# Designing a nanobody against a Simkania DUF6314 protein

The target is a DUF6314 domain-containing protein from Simkania.

Target sequence: MKQQELAGQWTLSRKVFDRERKLVGGMWGTVMFEEIDENQLLYQETVWNISGESTRFLARQTYLYLFNEEGIEIHRHGKKQDVPFLTLPYGKKVVDGHYSCKPDLYALRWVWVNAHLFYTRFSVKGIRKDHTLETLFRR

Starting nanobody, numbered sequentially along the chain: EVQLVESGGGLVQAGESLRLSCAASGSLTDLATMGWYRQPPGKQREGVAAINGDGETDYAESVKGRFAISKANAKNTVYLQMNSLRPEDTAVYYCKVYDQFDLYWGQGTQVTVSS

Modelled complex:
Amino acid sequence: MKQQELAGQWTLSRKVFDRERKLVGGMWGTVMFEEIDENQLLYQETVWNISGESTRFLARQTYLYLFNEEGIEIHRHGKKQDVPFLTLPYGKKVVDGHYSCKPDLYALRWVWVNAHLFYTRFSVKGIRKDHTLETLFRR
Amino acid sequence: EVQLVESGGGLVQAGESLRLSCAASGSLTDLATMGWYRQPPGKQREGVAAINGDGETDYAESVKGRFAISKANAKNTVYLQMNSLRPEDTAVYYCKVYDQFDLYWGQGTQVTVSS
Repeated sequence: MKQQELAGQWTLSRKVFDRERKLVGGMWGTVMFEEIDENQLLYQETVWNISGESTRFLARQTYLYLFNEEGIEIHRHGKKQDVPFLTLPYGKKVVDGHYSCKPDLYALRWVWVNAHLFYTRFSVKGIRKDHTLETLFRR
Repeated sequence: EVQLVESGGGLVQAGESLRLSCAASGSLTDLATMGWYRQPPGKQREGVAAINGDGETDYAESVKGRFAISKANAKNTVYLQMNSLRPEDTAVYYCKVYDQFDLYWGQGTQVTVSS
């Protein structure tokens, strides 16, 4: 995948799975990959949680994507500084990244389908967290 | 690693007030969304209120005007002020935090509203 193919706005739908792989929640919303430098995208998601009778709770999350010669660095985007998180190698269709911050283990699988569709699977395993987020991005 | 500790639940009469608190131990980013969910007896867990990193709040329709969510940024603590309580507000209330790829749930605190 290339920076130009990601740039711009996508709609997203997300399923949340617990430790037992049970579907326990959902989200929908948008993400903007904003070009902030020639080799950088700011990932800005705005999502609403689906809960009960049309109750929606707004959440925002940001990451910084740095496009290097070897791959993509994803950083947690903080108020005063960015913190390195995951690295994804370049690839054609399916790429995987891993990050260990003991006791927590993070895995990201990125599946590129075409210019209008990709999906991700984030898995987090630790002492008090064990969940998976499966997200579909369309435009 | 983050742990959520809820407190403030209990038994009250209809029309009375309670304040729930949820303290997060550990590090959260300034983008964290914190909120409250509840599970009434024999029903599915449902959203109650949430506050995001920008301080924007949302409420379930059934609690608007009666409940107020707030947070103390320096303490990573979220509060739910519950006024004009009704028997249908009886539930286990759970704190939830969504911070980037991390999802945390508290253990829950019982709120019982008698008529």

Every structure and binding outcome here comes from computation, and nothing has been measured.

## CDR3 and CDR1 near His131 and Lys79

The binder's CDR3 residue Leu103 rests against the target's His131. What follows from changing leucine 103 to methionine?

Prediction: Affinity is expected to stay about the same, so the starting design remains the parent sequence. Met103 also reaches the target's Val16 and Leu133, but some contacts elsewhere lapse, and the extra packing brings no net benefit.

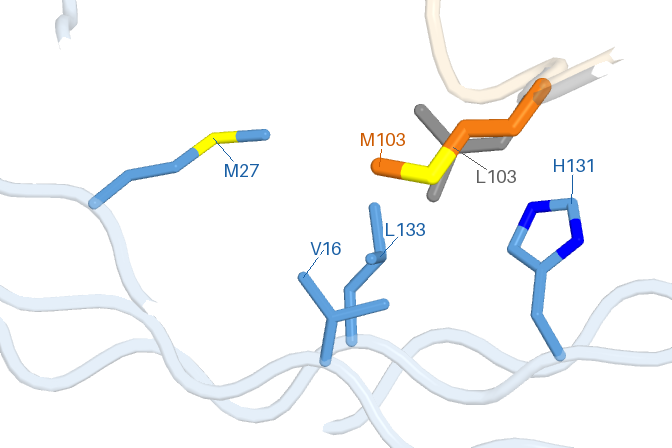
Leucine 103 to methionine near Val16, His131 and Leu133, with the old side chain gray, the new one orange and target residues blue. In every panel, a dashed line is a polar contact in that particular model; the description keeps to bonds found in a majority of the models.

In the binder's CDR1, Asp30 touches the target's Lys79 and hydrogen-bonds to its backbone, while Asp99 in CDR3 only grazes the target's Gln61. How does a design with aspartate 30 to threonine and aspartate 99 to isoleucine fare?

Prediction: Predicted binding is much weaker, and the pair is dropped. The nanobody cannot be placed reliably on the target, so the contacts offer no explanation, and either substitution could be responsible.

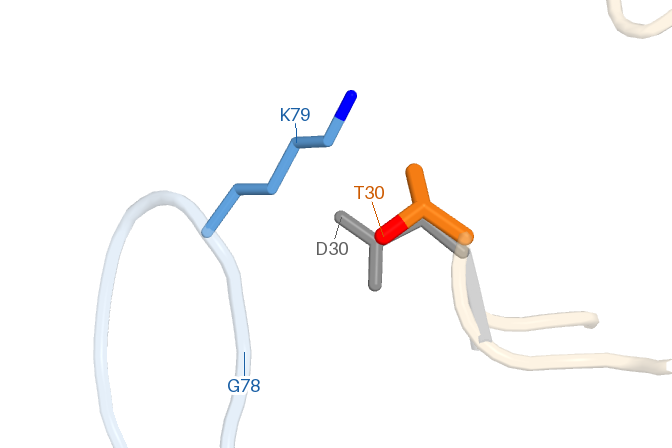
Aspartate 30 to threonine, beside the target's Gly78 and Lys79.

## CDR2 along Arg56 to Arg60

The binder's Asp58, in CDR2, lies against the target's Phe57 and hydrogen-bonds to the backbone of Leu58. What does aspartate 58 to glutamine do?

Prediction: It is expected to enhance affinity, and this design becomes the parent sequence. Gln58 keeps both interactions and also packs against the target's Leu58. A neutral residue may suit these hydrophobic neighbors better than a carboxylate, which is costly to remove from water.

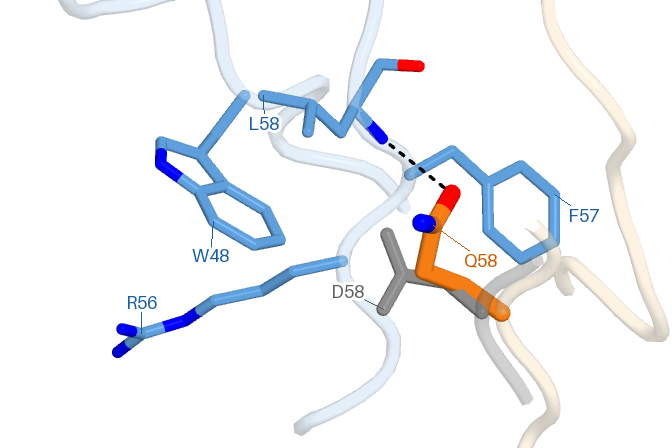
Aspartate 58 to glutamine, with the target's Trp48, Arg56, Phe57 and Leu58.

Also in the binder's CDR2, Asp54 forms salt bridges with the target's Arg60 and Lys79. What is the effect of aspartate 54 to tyrosine?

Prediction: The substitution is predicted to destabilize the complex severely and is not kept. Tyr54 leans on the target's Arg60, but both salt bridges are gone. Aromatic packing is probably a poor replacement for a negative charge in this basic patch.

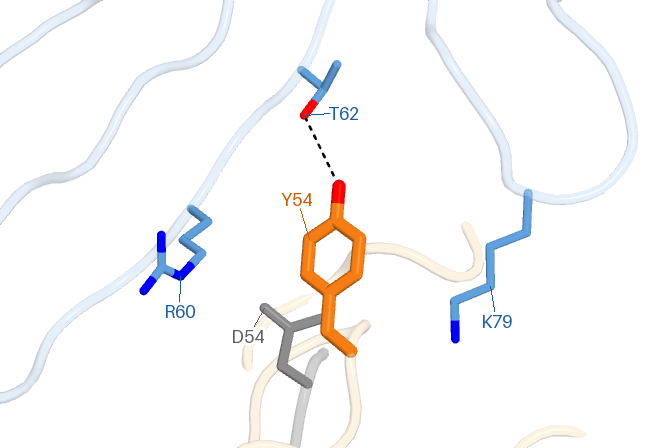
Aspartate 54 to tyrosine, near the target's Arg60, Thr62 and Lys79.

## The Arg14 site and the strand from Leu58 to Thr62

The binder's Phe101, in CDR3, sits among the target's Arg14, Tyr63, Phe122 and Leu133, with a backbone hydrogen bond to His131. How does the complex respond to phenylalanine 101 to aspartate?

Prediction: Predicted binding is stronger, and Asp101 joins Gln58 in the parent sequence. The aspartate forms a salt bridge with the target's Arg14 and hydrogen bonds with Gln61 and Tyr63, while still touching Phe122 and Leu133. The site looks hydrophobic, but satisfying its polar groups appears to matter more, even with the like charge of the target's Glu45 close by.

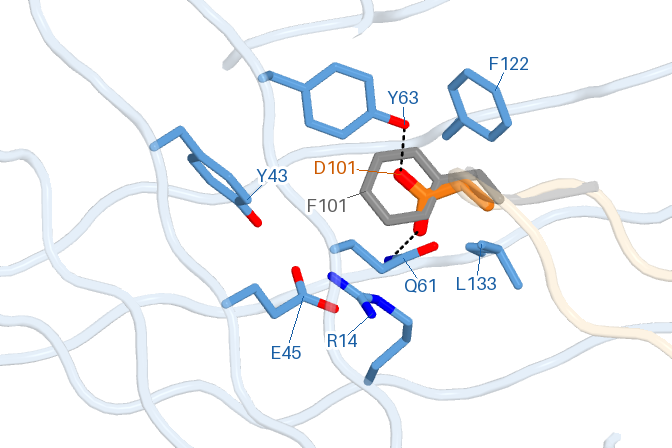
Phenylalanine 101 to aspartate, among the target's Arg14, Glu45, Gln61, Tyr63, Phe122 and Leu133.

Asn52 in the binder's CDR2 makes only glancing contact with the target's Leu58 and Arg60. What comes of asparagine 52 to leucine?

Prediction: It is expected to reduce affinity, so Asn52 stays. Leu52 packs against the target's Leu58, while the binder's Leu31 loses contact with the target's Gln61. The contacts explain little, though the small polar asparagine may help shape the loop.

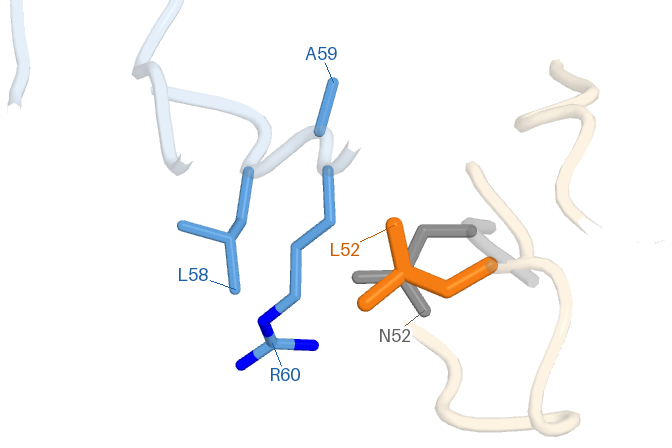
Asparagine 52 to leucine, facing the target's Leu58, Ala59 and Arg60.

The binder's Leu31, in CDR1, rests on the target's Gln61 and Thr62. What happens with leucine 31 to glutamate?

Prediction: Predicted binding is essentially unchanged, and the parent sequence stands. Glu31 keeps the packing and hydrogen-bonds to both the side chain and backbone of the target's Thr62. These bonds may only repay the cost of partly burying a charge.

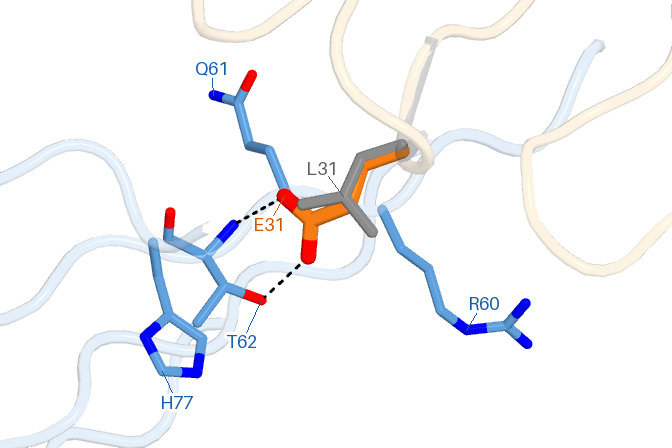
Leucine 31 to glutamate, beside the target's Arg60, Gln61, Thr62 and His77.

The binder's Leu31 touches the target's Gln61 and Thr62, and its Leu103 touches His131. What if leucine 31 to glutamate is combined with leucine 103 to methionine?

Prediction: No real change in affinity is expected, and the pair is not adopted. Glu31 again bonds to the target's Thr62, Met103 reaches Val16, and the binder's Asp30 gains a salt bridge with the target's Lys79. More contacts need not mean a better design.

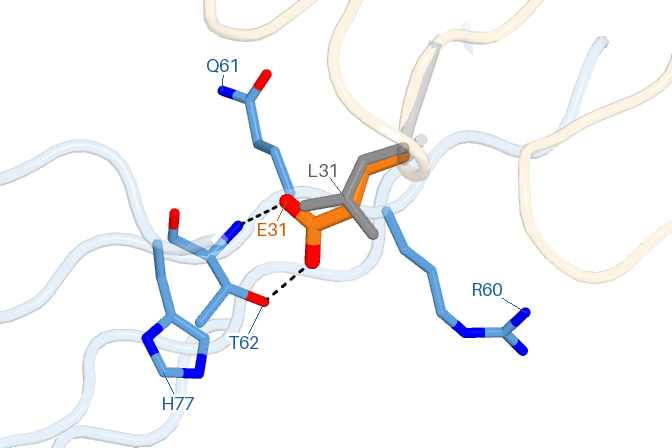
Leucine 31 to glutamate, with the target's Gln61, Thr62 and His77.

In the binder's CDR3, Lys96 brushes the target's Asn49. The binder's Gln100 makes backbone-mediated hydrogen bonds with the target's Gln61, Thr62 and Tyr63 and packs against Arg76. How do lysine 96 to arginine and glutamine 100 to glutamate fare together?

Prediction: They are predicted to impair binding greatly, and neither is kept. Arg96 has no lasting contact with the target. Glu100 gains a salt bridge to the target's Arg76 and bonds to the backbone of His77 and Gly78, but loses the bond to Thr62. The binder's Asp30, Gln58 and Tyr104 each lose an interaction too. These scattered losses may outweigh the new ion pair, although neither substitution can be singled out.

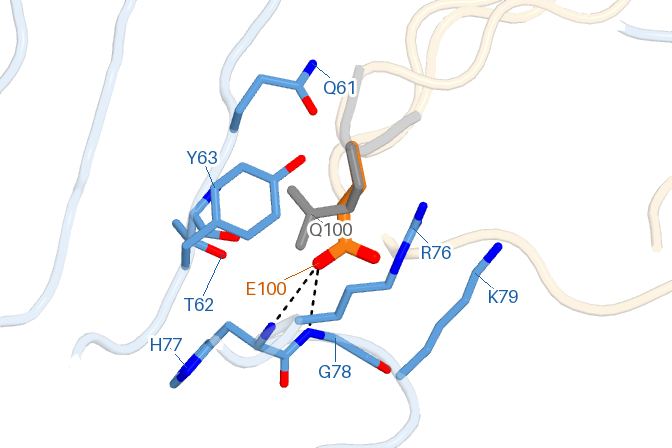
Glutamine 100 to glutamate, between the target's Gln61 to Tyr63 and Arg76 to Lys79.

The binder's Gln58 now lies along the target's Arg56, Phe57 and Leu58, bonding to the backbone of the last, while the binder's Leu31 meets the target's Gln61 and Thr62. What results from leucine 31 to glutamate with glutamine 58 to glycine?

Prediction: The pair is predicted to stabilize the complex, and both substitutions enter the parent sequence alongside Asp101. Glu31 makes its bonds to the target's Thr62 and also touches His77, while Gly58 only skims Arg56 and Phe57. Since Glu31 alone made no difference, the gain seems to need the glycine, by itself or in combination. The contacts do not show why, though losing a side chain may let the binder settle differently.

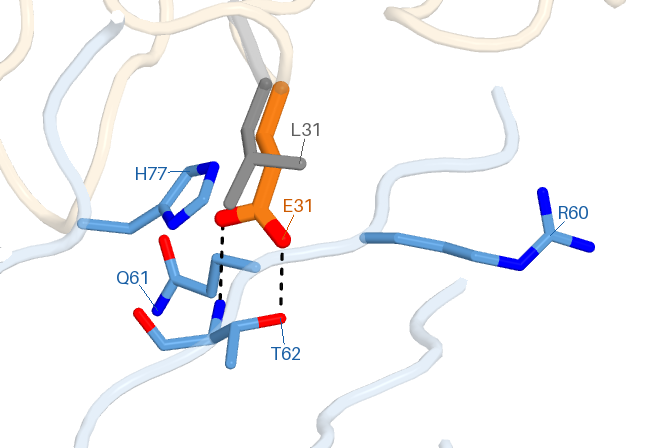
Leucine 31 to glutamate, next to the target's Arg60, Gln61, Thr62 and His77.

## The CDR loops around His131, Arg14 and Arg60

The binder's Gly58 sits lightly by the target's Arg56 and Phe57, and its Leu103 rests on His131. What do glycine 58 to alanine and leucine 103 to arginine do together?

Prediction: They are expected to reduce affinity sharply and are discarded. No trustworthy bound arrangement emerges. Arginine may be unwelcome near the target's hydrophobic Val16 and Leu133, but the alanine could also contribute.

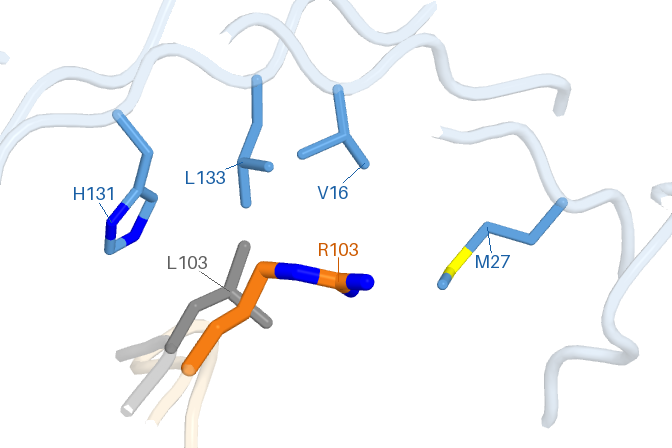
Leucine 103 to arginine, near the target's Val16, Met27, His131 and Leu133.

Thr29 in the binder's CDR1 touches the target's His77, and the binder's Asp101 engages the target's Arg14, Gln61 and Tyr63. How does a design with threonine 29 to leucine and aspartate 101 to leucine compare?

Prediction: Predicted binding is far weaker, leaving the parent sequence in place. The binder's position becomes too uncertain to assign contacts. Leucine cannot supply the aspartate's salt bridge, a plausible cause, but this design does not separate the two substitutions.

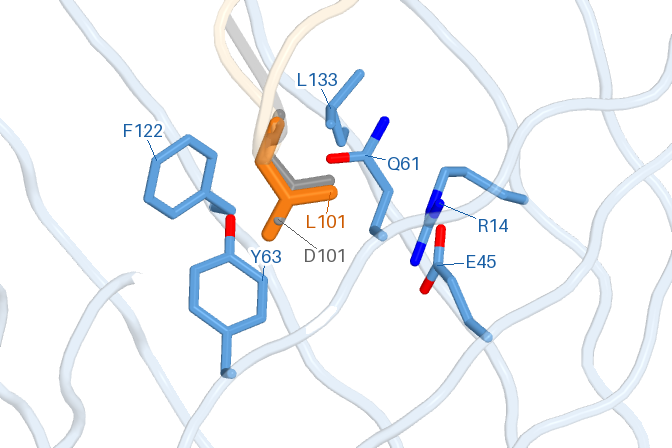
Aspartate 101 to leucine, among the target's Arg14, Gln61, Tyr63, Phe122 and Leu133.

Besides its polar bonds, the binder's Asp101 packs against the target's Tyr63, Phe122 and Leu133. What does aspartate 101 to methionine do alone?

Prediction: It is predicted to destabilize the complex markedly, so Asp101 is retained. Met101 keeps that packing and the backbone bond to the target's His131, but loses the salt bridge to Arg14 and the hydrogen bonds to Gln61 and Tyr63. Together with the phenylalanine comparison, this suggests that hydrophobic filling cannot replace the carboxylate's network.

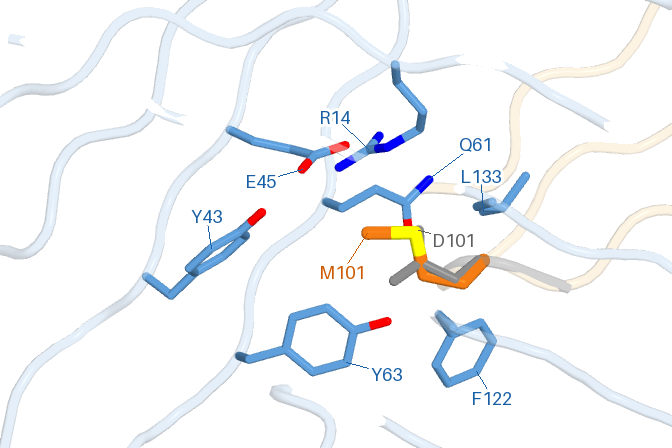
Aspartate 101 to methionine, with the target's Arg14, Glu45, Gln61, Tyr63, Phe122 and Leu133.

The binder's Asp54 pairs with the target's Arg60, and its Leu103 contacts His131. What follows from aspartate 54 to glutamate with leucine 103 to methionine?

Prediction: Affinity is expected to remain similar, and the parent sequence is unchanged. Glu54 preserves the salt bridge and packs against the target's Arg60, while Met103 extends to Val16 and Leu133. Given the tyrosine result, charge seems more important than length at position 54.

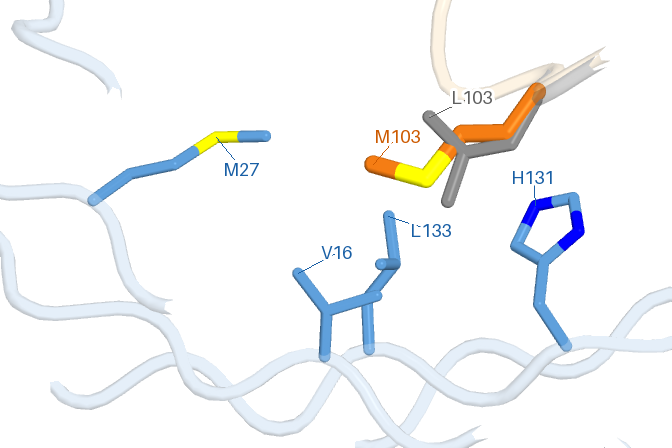
Leucine 103 to methionine, facing the target's Val16, Met27, His131 and Leu133.

With the binder's Leu103 still against the target's His131, what is the effect of leucine 103 to glutamine?

Prediction: This is predicted to impair binding substantially, and leucine stays. Gln103 only grazes the target's Val16, Lys129, His131 and Leu133. The binder's Asp102 also stops packing against the target's Lys129, and its Gln100 loses a backbone bond to Arg76. A polar amide probably sits poorly on this largely nonpolar patch.

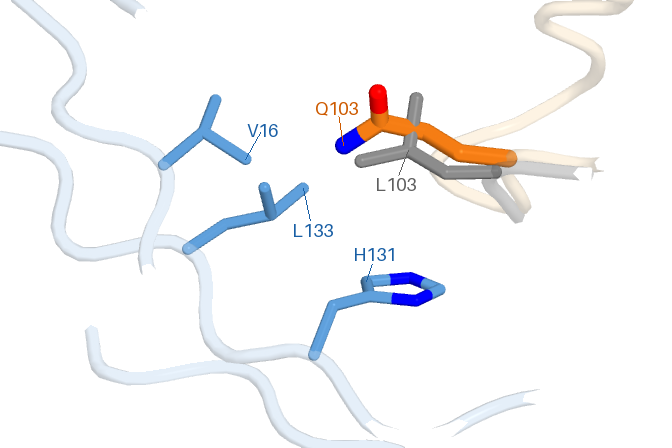
Leucine 103 to glutamine, beside the target's Val16, His131 and Leu133.

Starting from that same contact between the binder's Leu103 and the target's His131, how does leucine 103 to methionine fare alone in the present parent sequence?

Prediction: Predicted binding is about level, so the substitution is not taken up. Met103 packs against the target's Val16 and His131, while the binder's Gln100 loses its backbone bond to the target's Arg76. Methionine resembles glutamine in size, which suggests that hydrophobic character is what this position needs.

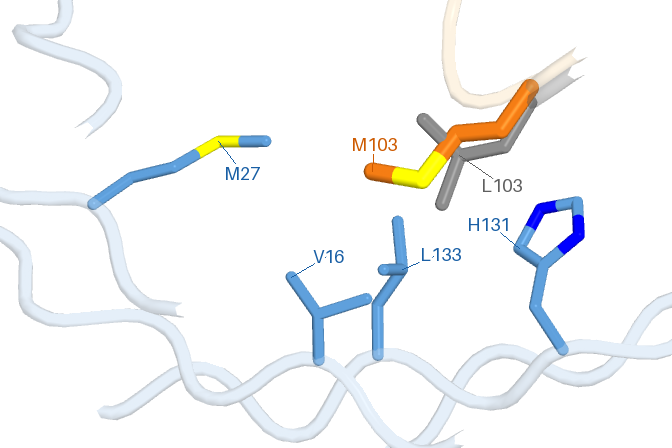
Leucine 103 to methionine, with the target's Val16, Met27, His131 and Leu133.

## What the target wants from a binder

The best design carries leucine 31 to glutamate, aspartate 58 to glycine and phenylalanine 101 to aspartate. Its predicted binding is far stronger than that of the starting nanobody, and its interface is modelled with confidence.

Final sequence: EVQLVESGGGLVQAGESLRLSCAASGSLTDEATMGWYRQPPGKQREGVAAINGDGETGYAESVKGRFAISKANAKNTVYLQMNSLRPEDTAVYYCKVYDQDDLYWGQGTQVTVSS

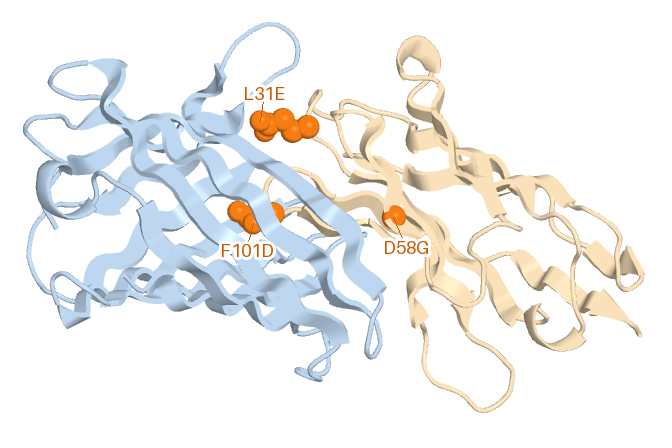
The final complex, with the target pale blue, the binder pale orange and side chains that differ from the start shown as orange spheres.

The predictions favor acidic binder residues placed against the target's arginines. The clearest cases are aspartate at 101, facing the target's Arg14, Gln61 and Tyr63, and aspartate or glutamate at 54, facing Arg60. The binder's Glu56 and Asp102, never varied, add modelled salt bridges to the target's Arg60 and to Arg76 and Lys129, respectively.

CDR3 carries much of the remaining interface through Tyr98, Gln100, Tyr104 and a hydrophobic leucine or methionine at 103. The predictions also favor asparagine over leucine at binder position 52, and an uncharged residue at 58, with the best result coming from glycine there paired with Glu31.

They argue against hydrophobic residues at 101, tyrosine at 54 and glutamine at 103. The paired substitutions at 30 and 99, 96 and 100, 58 and 103, and 29 and 101 are also best avoided, although the blame within each pair is unresolved.